The target was a LuxR family transcriptional regulator from Gammaproteobacteria, with this sequence: MCQQHWQQQPLRLAESAQPSQELRTWVEQAIQSFGAQRLSPREQEITALLIQGLDSQEIADALAISHGTVKNHRKRIYAQLHVSSLSELFQLFLNHLIGAAAD

The starting design was a 92-residue minibinder: SPEARKMSEEMEKLLAELEKKLKKRSKPFTKRAMRIMRRLKKVIMKIMGEGDKEFAEKLFKLFKQFVKFLIKGANDEFLDLAEQFVERLEAA

A model of the two together, with the target as the first chain:
Amino acid sequence: MCQQHWQQQPLRLAESAQPSQELRTWVEQAIQSFGAQRLSPREQEITALLIQGLDSQEIADALAISHGTVKNHRKRIYAQLHVSSLSELFQLFLNHLIGAAAD
Amino acid sequence: SPEARKMSEEMEKLLAELEKKLKKRSKPFTKRAMRIMRRLKKVIMKIMGEGDKEFAEKLFKLFKQFVKFLIKGANDEFLDLAEQFVERLEAA
């Protein structure tokens, strides 16, 4: 029963996929994979929130950690990715996003 | 829908602010930036209307980031990446 259900589910998902589902996967995978080669899992989590526009206090609230801890993580993230500003971080993310589409 | 109307109104407010701030830049840069951002709004609203509200909201967060960095003095390379992003969204 479970094997037949699984076989039907993959075929049905492929046939019913909406154009926006492919785009959602592309963007979500880019956010989730950005910095994976150089950043720890916690740093990747903070980076994803920075990309989505949260400031340090909002990130601190979302992760239940101190504002100072977030600021320390941001300094380390910037050093690891060789950027010096949030603008440079976002531009690096856009390069990652666009490069993922090329593949 | 009330959610779609609110999102559209907020994007129009951001676009008006962006155009005002970009008047300090060259006319070609301003025209290009505004064209790209209006195209992005249009695609976001299309996705919202198709019922993928969660994805439209995620794109709206990115829209706000584009506006923020354009106001802060983003360069032509930034516009190149923004345009490629919008083109991919439009192609689907």
């Amino acid at each position: 029963m479970c094997q037949q259900h699984w076989q039907q589910q993959p075929l049905r998902l492929a046939e019913s996929a909406q154009p926006s589902q492919e785009l959602r996967t592309w963007v979500e995978q880019a956010i989730q994979s950005f910095g994976a080669q150089r950043l720890s899992p916690r740093e990747q989590e903070i980076t994803a929130l920075l990309i989505q526009g949260l400031d340090s206090q909002e990130i601190a609230d979302a992760l239940a950690i101190s504002h100072g801890t977030v600021k320390n993580h941001r300094k380390r993230i910037y050093a690891q990715l060789h950027v010096s500003s949030l603008s440079e971080l976002f531009q690096l993310f856009l390069n990652h996003l666009i490069g993922a589409a090329a593949d | 829908s009330p959610e779609a109307r609110k999102m559209s109104e907020e994007m129009e407010k951001l676009l008006a602010e962006l155009e005002k701030k970009l008047k300090k830049r060259s006319k070609p840069f301003t025209k290009r930036a505004m064209r790209i951002m209006r195209r992005l709004k249009k695609v976001i609203m299309k996705i919202m209307g198709e019922g993928d509200k969660e994805f439209a909201e995620k794109l709206f967060k990115l829209f706000k980031q584009f506006v923020k960095f354009l106001i802060k003095g983003a360069n032509d390379e930034f516009l190149d990446l923004a345009e490629q992003f919008v083109e991919r969204l439009e192609a689907a």

The site lay mostly on the target's helices. On one side, target Leu23, Trp26 and Val27 offered a nonpolar surface next to polar Ser20 and charged Arg24 and Glu28. Further hydrophobic surface came from target Leu86, Phe90, Leu94, Leu97 and Ile98, bordered by Gln91, Asn95 and the stretch from Leu50 to Gly53. The binder covered these mainly with its third and fourth helices.

Structures and outcomes alike were computed rather than measured, with each effect drawn from a comparison of predicted interfaces. Every trial made one replacement in the incumbent, the best design up to that point, and only a favored replacement was carried forward.

## Trial 1: valine at 65

Valine in place of Gln65, in the binder's third helix, was strongly disfavored by the calculation. The glutamine had hydrogen-bonded to the backbone of target Leu50 and Ile51 while resting against Gln52, Gly53 and Phe90. With valine, the binder could not be placed reliably. A short, branched hydrocarbon cannot make those hydrogen bonds, which probably accounted for the loss.

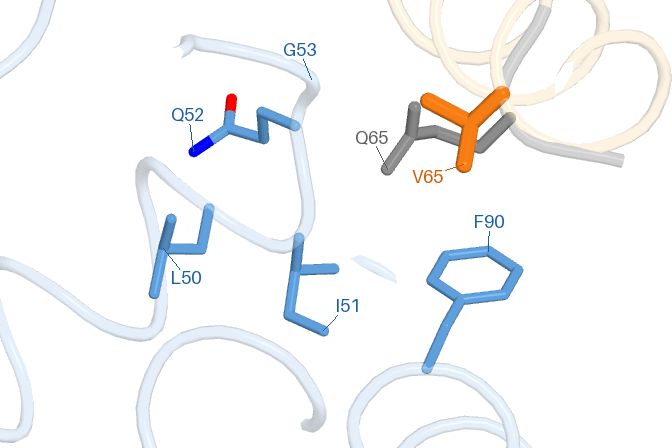
Valine (orange) in place of binder Gln65 (gray), with target Leu50, Ile51, Gln52, Gly53 and Phe90 in blue. In every panel, a dashed line is a polar contact in that particular model; some don't hold up in repeat predictions, and the text doesn't count them.

## Trial 2: lysine at 66

The calculation disfavored lysine in place of Phe66 in the binder's third helix. Both side chains lay against target Phe90 and Leu94, but a flexible chain with a charged tip presumably suited that oily patch less well than an aromatic ring. Elsewhere, binder Asp52 lost its hydrogen bond to target Ser20, while binder Leu89 and Ala92 picked up contacts with target Trp26 and Pro19, respectively.

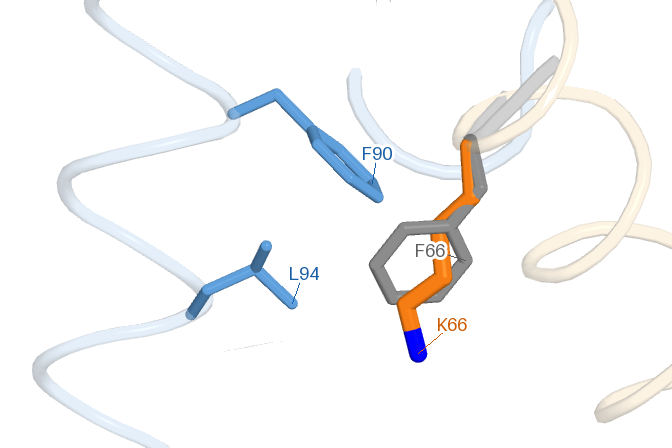
Lysine in place of binder Phe66, with target Phe90 and Leu94.

## Trial 3: alanine at 68

Alanine in place of Lys68, also in the binder's third helix, was heavily disfavored. The lysine had only grazed target Leu86, yet the variant had no dependable predicted arrangement on the target. So slight a contact did not explain so large an effect.

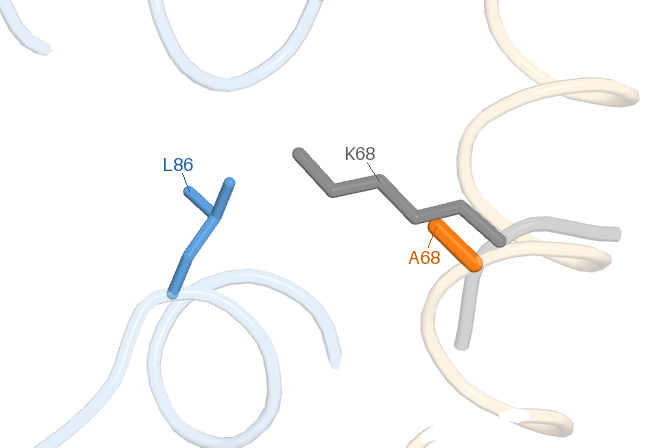
Alanine in place of binder Lys68, with target Leu86.

## Trial 4: glutamine at 61

With glutamine in place of Lys61 in the binder's third helix, the design was disfavored. Old and new side chains both made only marginal contact with target Gln52. The replacement removed a positive charge, but the contacts offered no reason for the result.

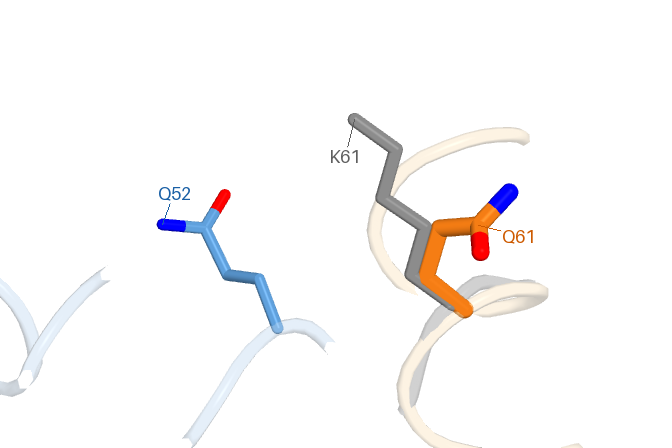
Glutamine in place of binder Lys61, with target Gln52.

## Trial 5: tyrosine at 92

Tyrosine in place of Ala92, the binder's C-terminal residue, was strongly disfavored by the calculation. The alanine had sat against target Leu23, and with tyrosine the modelled complex became uncertain. A spot that accommodated a methyl group may have lacked room for a large phenolic ring.

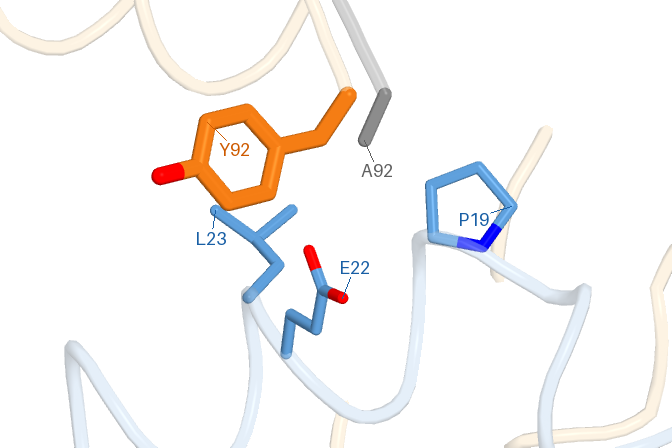
Tyrosine in place of binder Ala92, with target Pro19, Glu22 and Leu23.

## Trial 6: isoleucine at 89

The calculation disfavored isoleucine in place of Leu89 in the binder's fourth helix. Either residue rested on target Leu23, so the contacts did not distinguish them. Isoleucine branches closer to the backbone and is somewhat less comfortable in a helix, which might have mattered even with size and hydrophobic character preserved.

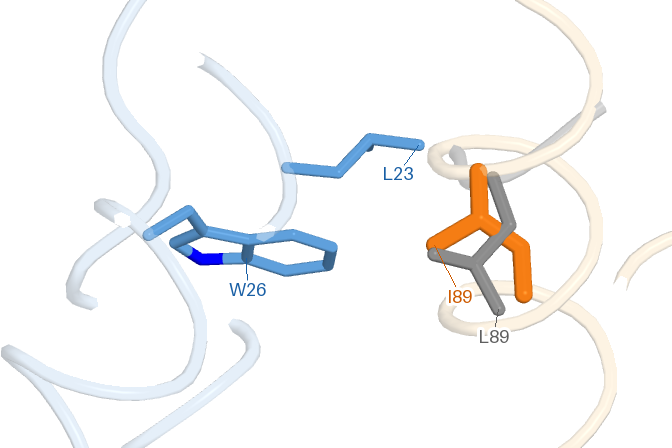
Isoleucine in place of binder Leu89, with target Leu23 and Trp26.

## Trial 7: lysine at 65

Lysine in place of binder Gln65 was disfavored by a wide margin. No trustworthy placement emerged for this variant, whereas glutamine had engaged the backbone of target Leu50 and Ile51. Lysine has the reach that valine lacked, but its charged amine can only donate hydrogen bonds and differs in geometry from a flat amide. Length and polarity alone were apparently not enough.

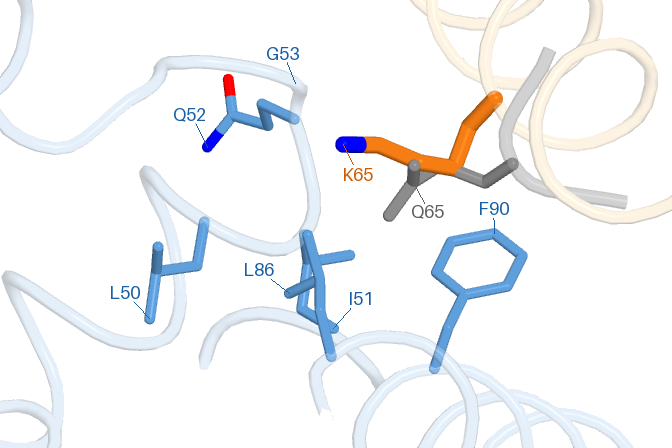
Lysine in place of binder Gln65, with target Leu50 to Gly53, Leu86 and Phe90.

## Trial 8: serine at 81

Serine in place of Leu81, in the binder's fourth helix, was strongly favored by the calculation and became part of the incumbent. The leucine had lain against target Leu94, Asn95 and Ile98. Serine kept the Leu94 contact, gave up the others and formed a hydrogen bond to target Gln91. That glutamine also gained a hydrogen bond with the backbone of binder Phe78, while its bond to binder Glu77 became a simple contact. A small hydroxyl side chain probably gave target Gln91 both room and a partner, outweighing the hydrophobic contact surrendered.

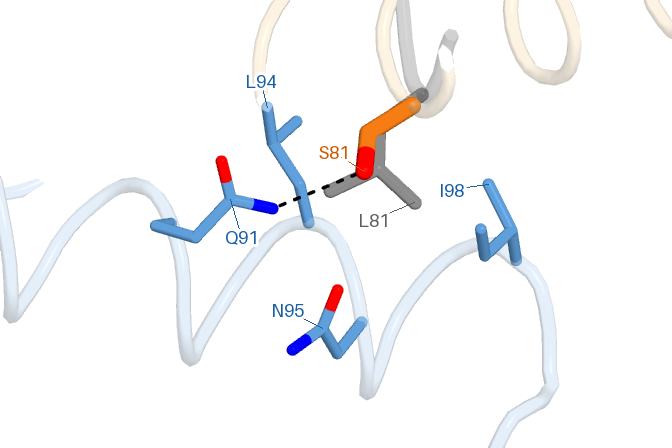
Serine in place of binder Leu81, with target Gln91, Leu94, Asn95 and Ile98.

## Trial 9: glutamine at 81

Glutamine in place of the binder's new Ser81 was heavily disfavored. It still touched target Leu94, but hydrogen-bonded to Asn95 instead of Gln91. The bond between the backbone of binder Phe78 and target Gln91 disappeared, as did that between binder Asp52 and target Ser20. Taken with the leucine result, this suggested that the position needed a short side chain able to pair with target Gln91, and that polarity alone would not do.

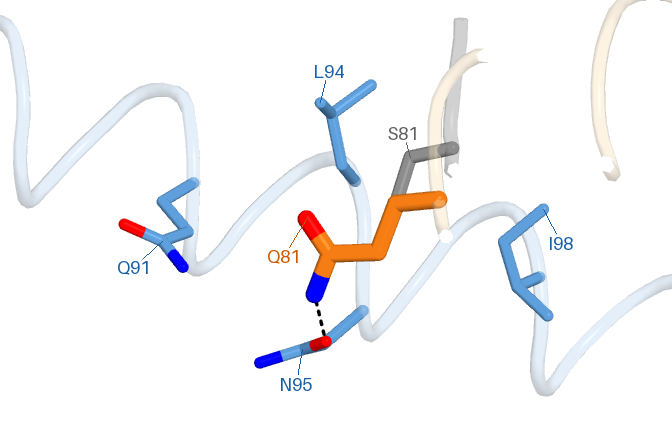
Glutamine in place of binder Ser81, with target Gln91, Leu94, Asn95 and Ile98.

## Trial 10: tyrosine at 85

The calculation strongly disfavored tyrosine in place of Phe85 in the binder's fourth helix. The phenylalanine had nestled against target Trp26 and Leu97, and adding a single hydroxyl left the binder's position unresolved. In such nonpolar surroundings, the hydroxyl may have found neither space nor a hydrogen-bond partner.

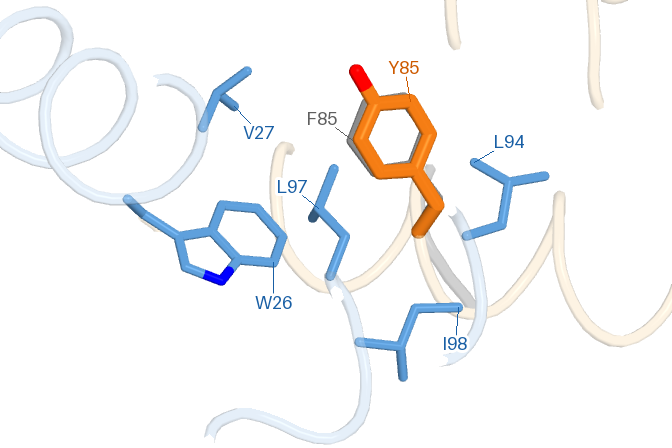
Tyrosine in place of binder Phe85, with target Trp26, Val27, Leu94, Leu97 and Ile98.

## Trial 11: histidine at 78

With histidine in place of Phe78 in the binder's fourth helix, the design was sharply disfavored. Phenylalanine had covered target Phe90 and Leu94, with its backbone hydrogen-bonded to Gln91, whereas histidine merely leaned on Gln91. Binder Gln65 also lost its bond to target Ile51 and its contact with Gln52, and binder Asp52 lost its bond to target Ser20, although binder Ala92 now reached target Pro19. The smaller, more polar ring seemed to abandon the hydrophobic patch and unsettle the wider interface.

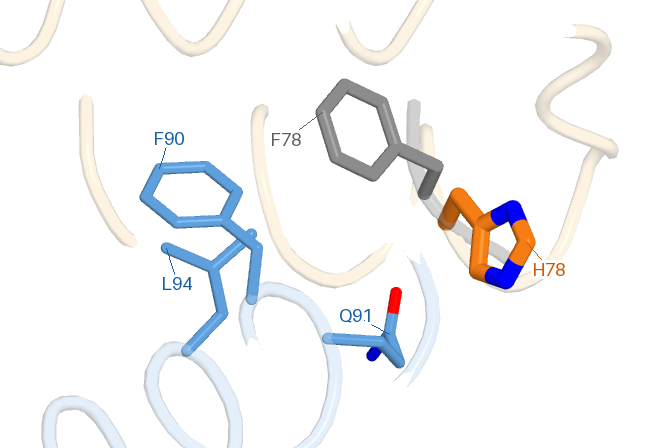
Histidine in place of binder Phe78, with target Phe90, Gln91 and Leu94.

## Trial 12: aspartate at 55

Aspartate in place of Phe55, near the start of the binder's third helix, was strongly disfavored. In the incumbent, the ring had spanned target Ser20, Leu23, Arg24 and Val27, but the variant yielded no convincing complex. Losing that hydrophobic cover and bringing a carboxylate toward target Leu23 and Val27 likely cost more than any attraction to Arg24 could repay.

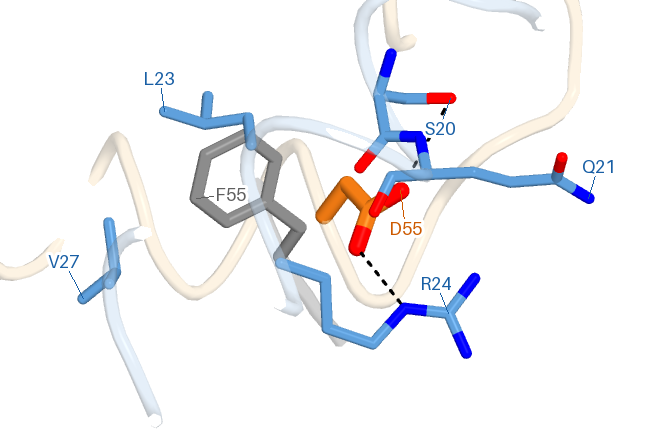
Aspartate in place of binder Phe55, with target Ser20, Gln21, Leu23, Arg24 and Val27.

## Trial 13: valine at 54

Valine in place of Glu54, in the binder's third helix, was neither favored nor disfavored to any clear degree, so the incumbent stood. The glutamate had formed a salt bridge with target Arg24 but also sat near the like charge of target Glu28. Valine only brushed Arg24. Removing an attraction and a repulsion together may have roughly cancelled out, particularly as binder Asp52 also paired with that arginine.

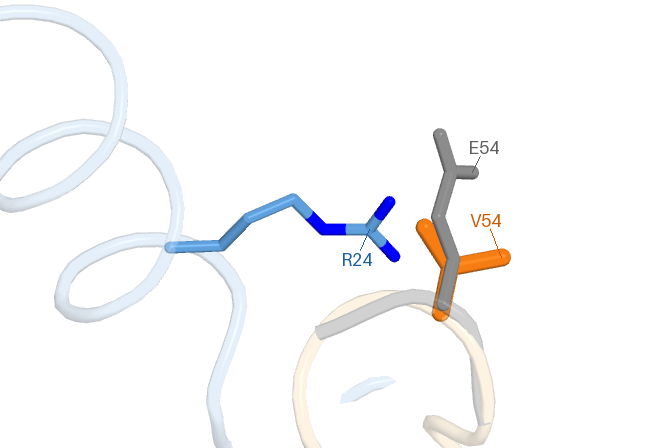
Valine in place of binder Glu54, with target Arg24.

## Trial 14: tyrosine at 65

The calculation heavily disfavored tyrosine in place of binder Gln65. As with valine and lysine, the binder's placement became unreliable. Tyrosine can hydrogen-bond, but its hydroxyl sits at the end of a bulky, rigid ring and probably could not meet the backbone of target Leu50 and Ile51 as glutamine had. All three replacements pointed to a need for the amide's particular shape and reach.

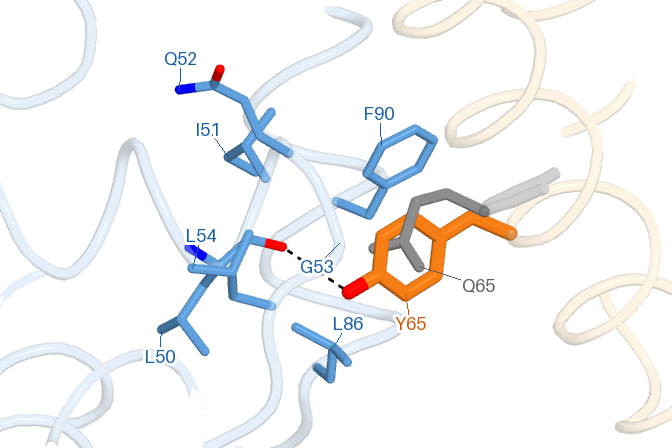
Tyrosine in place of binder Gln65, with target Leu50 to Leu54, Leu86 and Phe90.

## Trial 15: glutamine at 61, with Ser81

Glutamine in place of binder Lys61, this time in the incumbent carrying Ser81, was strongly disfavored. Both side chains again only skimmed target Gln52. Binder Gln65, one helical turn away, lost its hydrogen bond to the backbone of target Leu50, while binder Arg88 gained contact with target Ala101. The lost bond may have contributed here, though it could not explain why the same replacement was disfavored in trial 4.

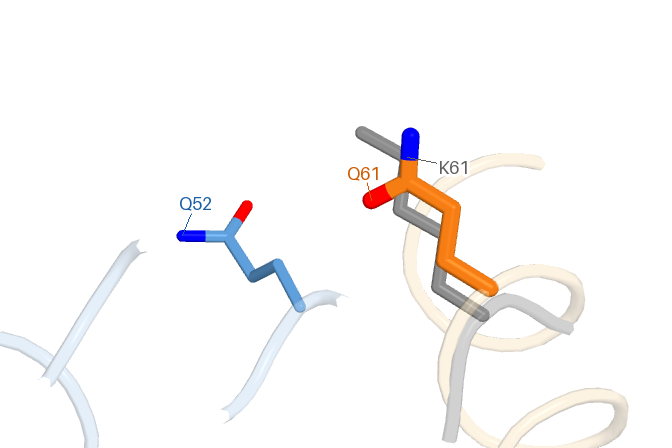
Glutamine in place of binder Lys61, shown with target Gln52.

## Trial 16: tryptophan at 55

Tryptophan in place of binder Phe55 was disfavored by a large margin. Phenylalanine had fitted among target Ser20, Leu23, Arg24 and Val27, while tryptophan gave no credible binding arrangement. Its double ring was probably too large for the space. Alongside the aspartate result, this implied that size mattered here as well as hydrophobicity.

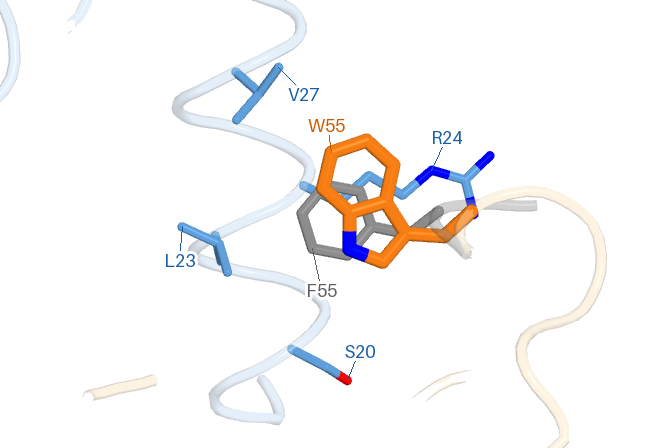
Tryptophan in place of binder Phe55, with target Ser20, Leu23, Arg24 and Val27.

## Trial 17: leucine at 58

The calculation favored leucine in place of Lys58 in the binder's third helix, and the replacement joined Ser81 in the incumbent. The lysine had lain against target Glu28 and hydrogen-bonded to Gln52. Leucine instead settled against target Ile31 and Gln52. It is well suited to helices, and the nonpolar contact with Ile31 appeared to be worth more than the polar interactions of a flexible lysine.

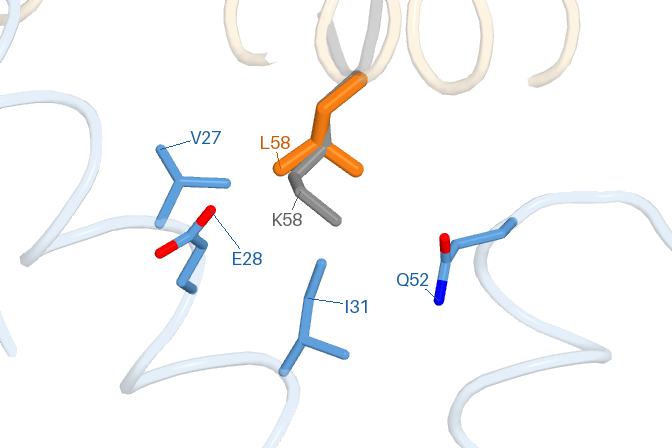
Leucine in place of binder Lys58, with target Val27, Glu28, Ile31 and Gln52.

## Trial 18: arginine at 50

Arginine in place of Glu50, in the binder's second helix, left the calculation essentially indifferent and was not kept. Each side chain made only glancing contact with target Ser20, and a new contact between binder Leu58 and target Val27 brought no clear benefit. The position was probably too peripheral for the charge reversal to matter.

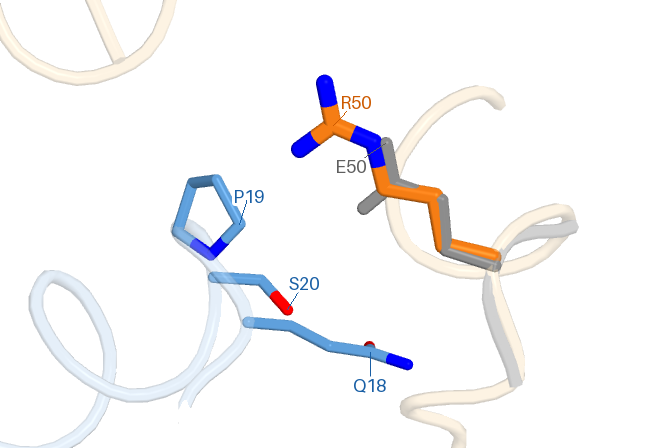
Arginine in place of binder Glu50, with target Gln18, Pro19 and Ser20.

## The resulting design

The best design overall carried serine in place of Leu81 and leucine in place of Lys58, and the calculation strongly favored it over the start. Its sequence was: SPEARKMSEEMEKLLAELEKKLKKRSKPFTKRAMRIMRRLKKVIMKIMGEGDKEFAELLFKLFKQFVKFLIKGANDEFLDSAEQFVERLEAA

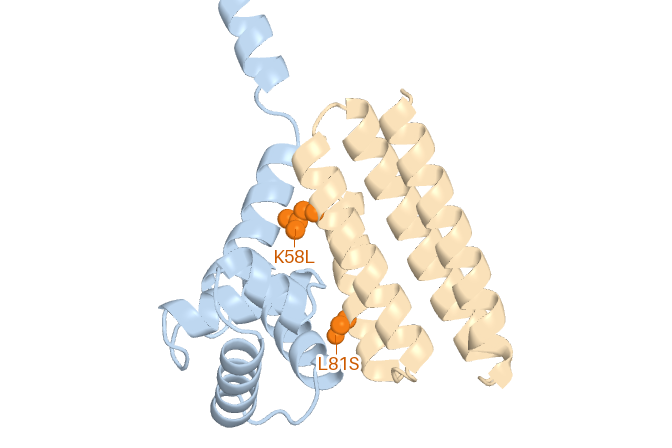
The whole final complex, with the target in pale blue, the binder in pale orange and the side chains that differ from the start as orange spheres.

## What the target wanted from a binder

The predictions favored an interface built on closely fitted phenylalanines. Binder Phe55 covered target Leu23 and Val27, binder Phe85 met target Trp26, Val27 and Leu97, and binder Phe66 and Phe78 shared target Phe90 and Leu94. Every charged, more polar or larger replacement tried at these positions was disfavored. Binder Leu62 and Phe69 also contacted target Phe90 but were never varied. Nearby, the preferred binder residues were leucine at 58, against target Ile31, and leucine at 89 and a small alanine at 92, both against target Leu23.

At the key polar positions, the predictions favored a specific length and geometry: glutamine at binder position 65 for the backbone of target Leu50 and Ile51, and serine at 81 for target Gln91. They argued against losing that amide or putting a larger side chain at 81. They also favored keeping binder Lys61 and Lys68, despite their scant contacts, so a light touch on the target did not mark a position as free to change. Of the binder positions tried, only Glu50 and Glu54 accepted a replacement with little predicted effect.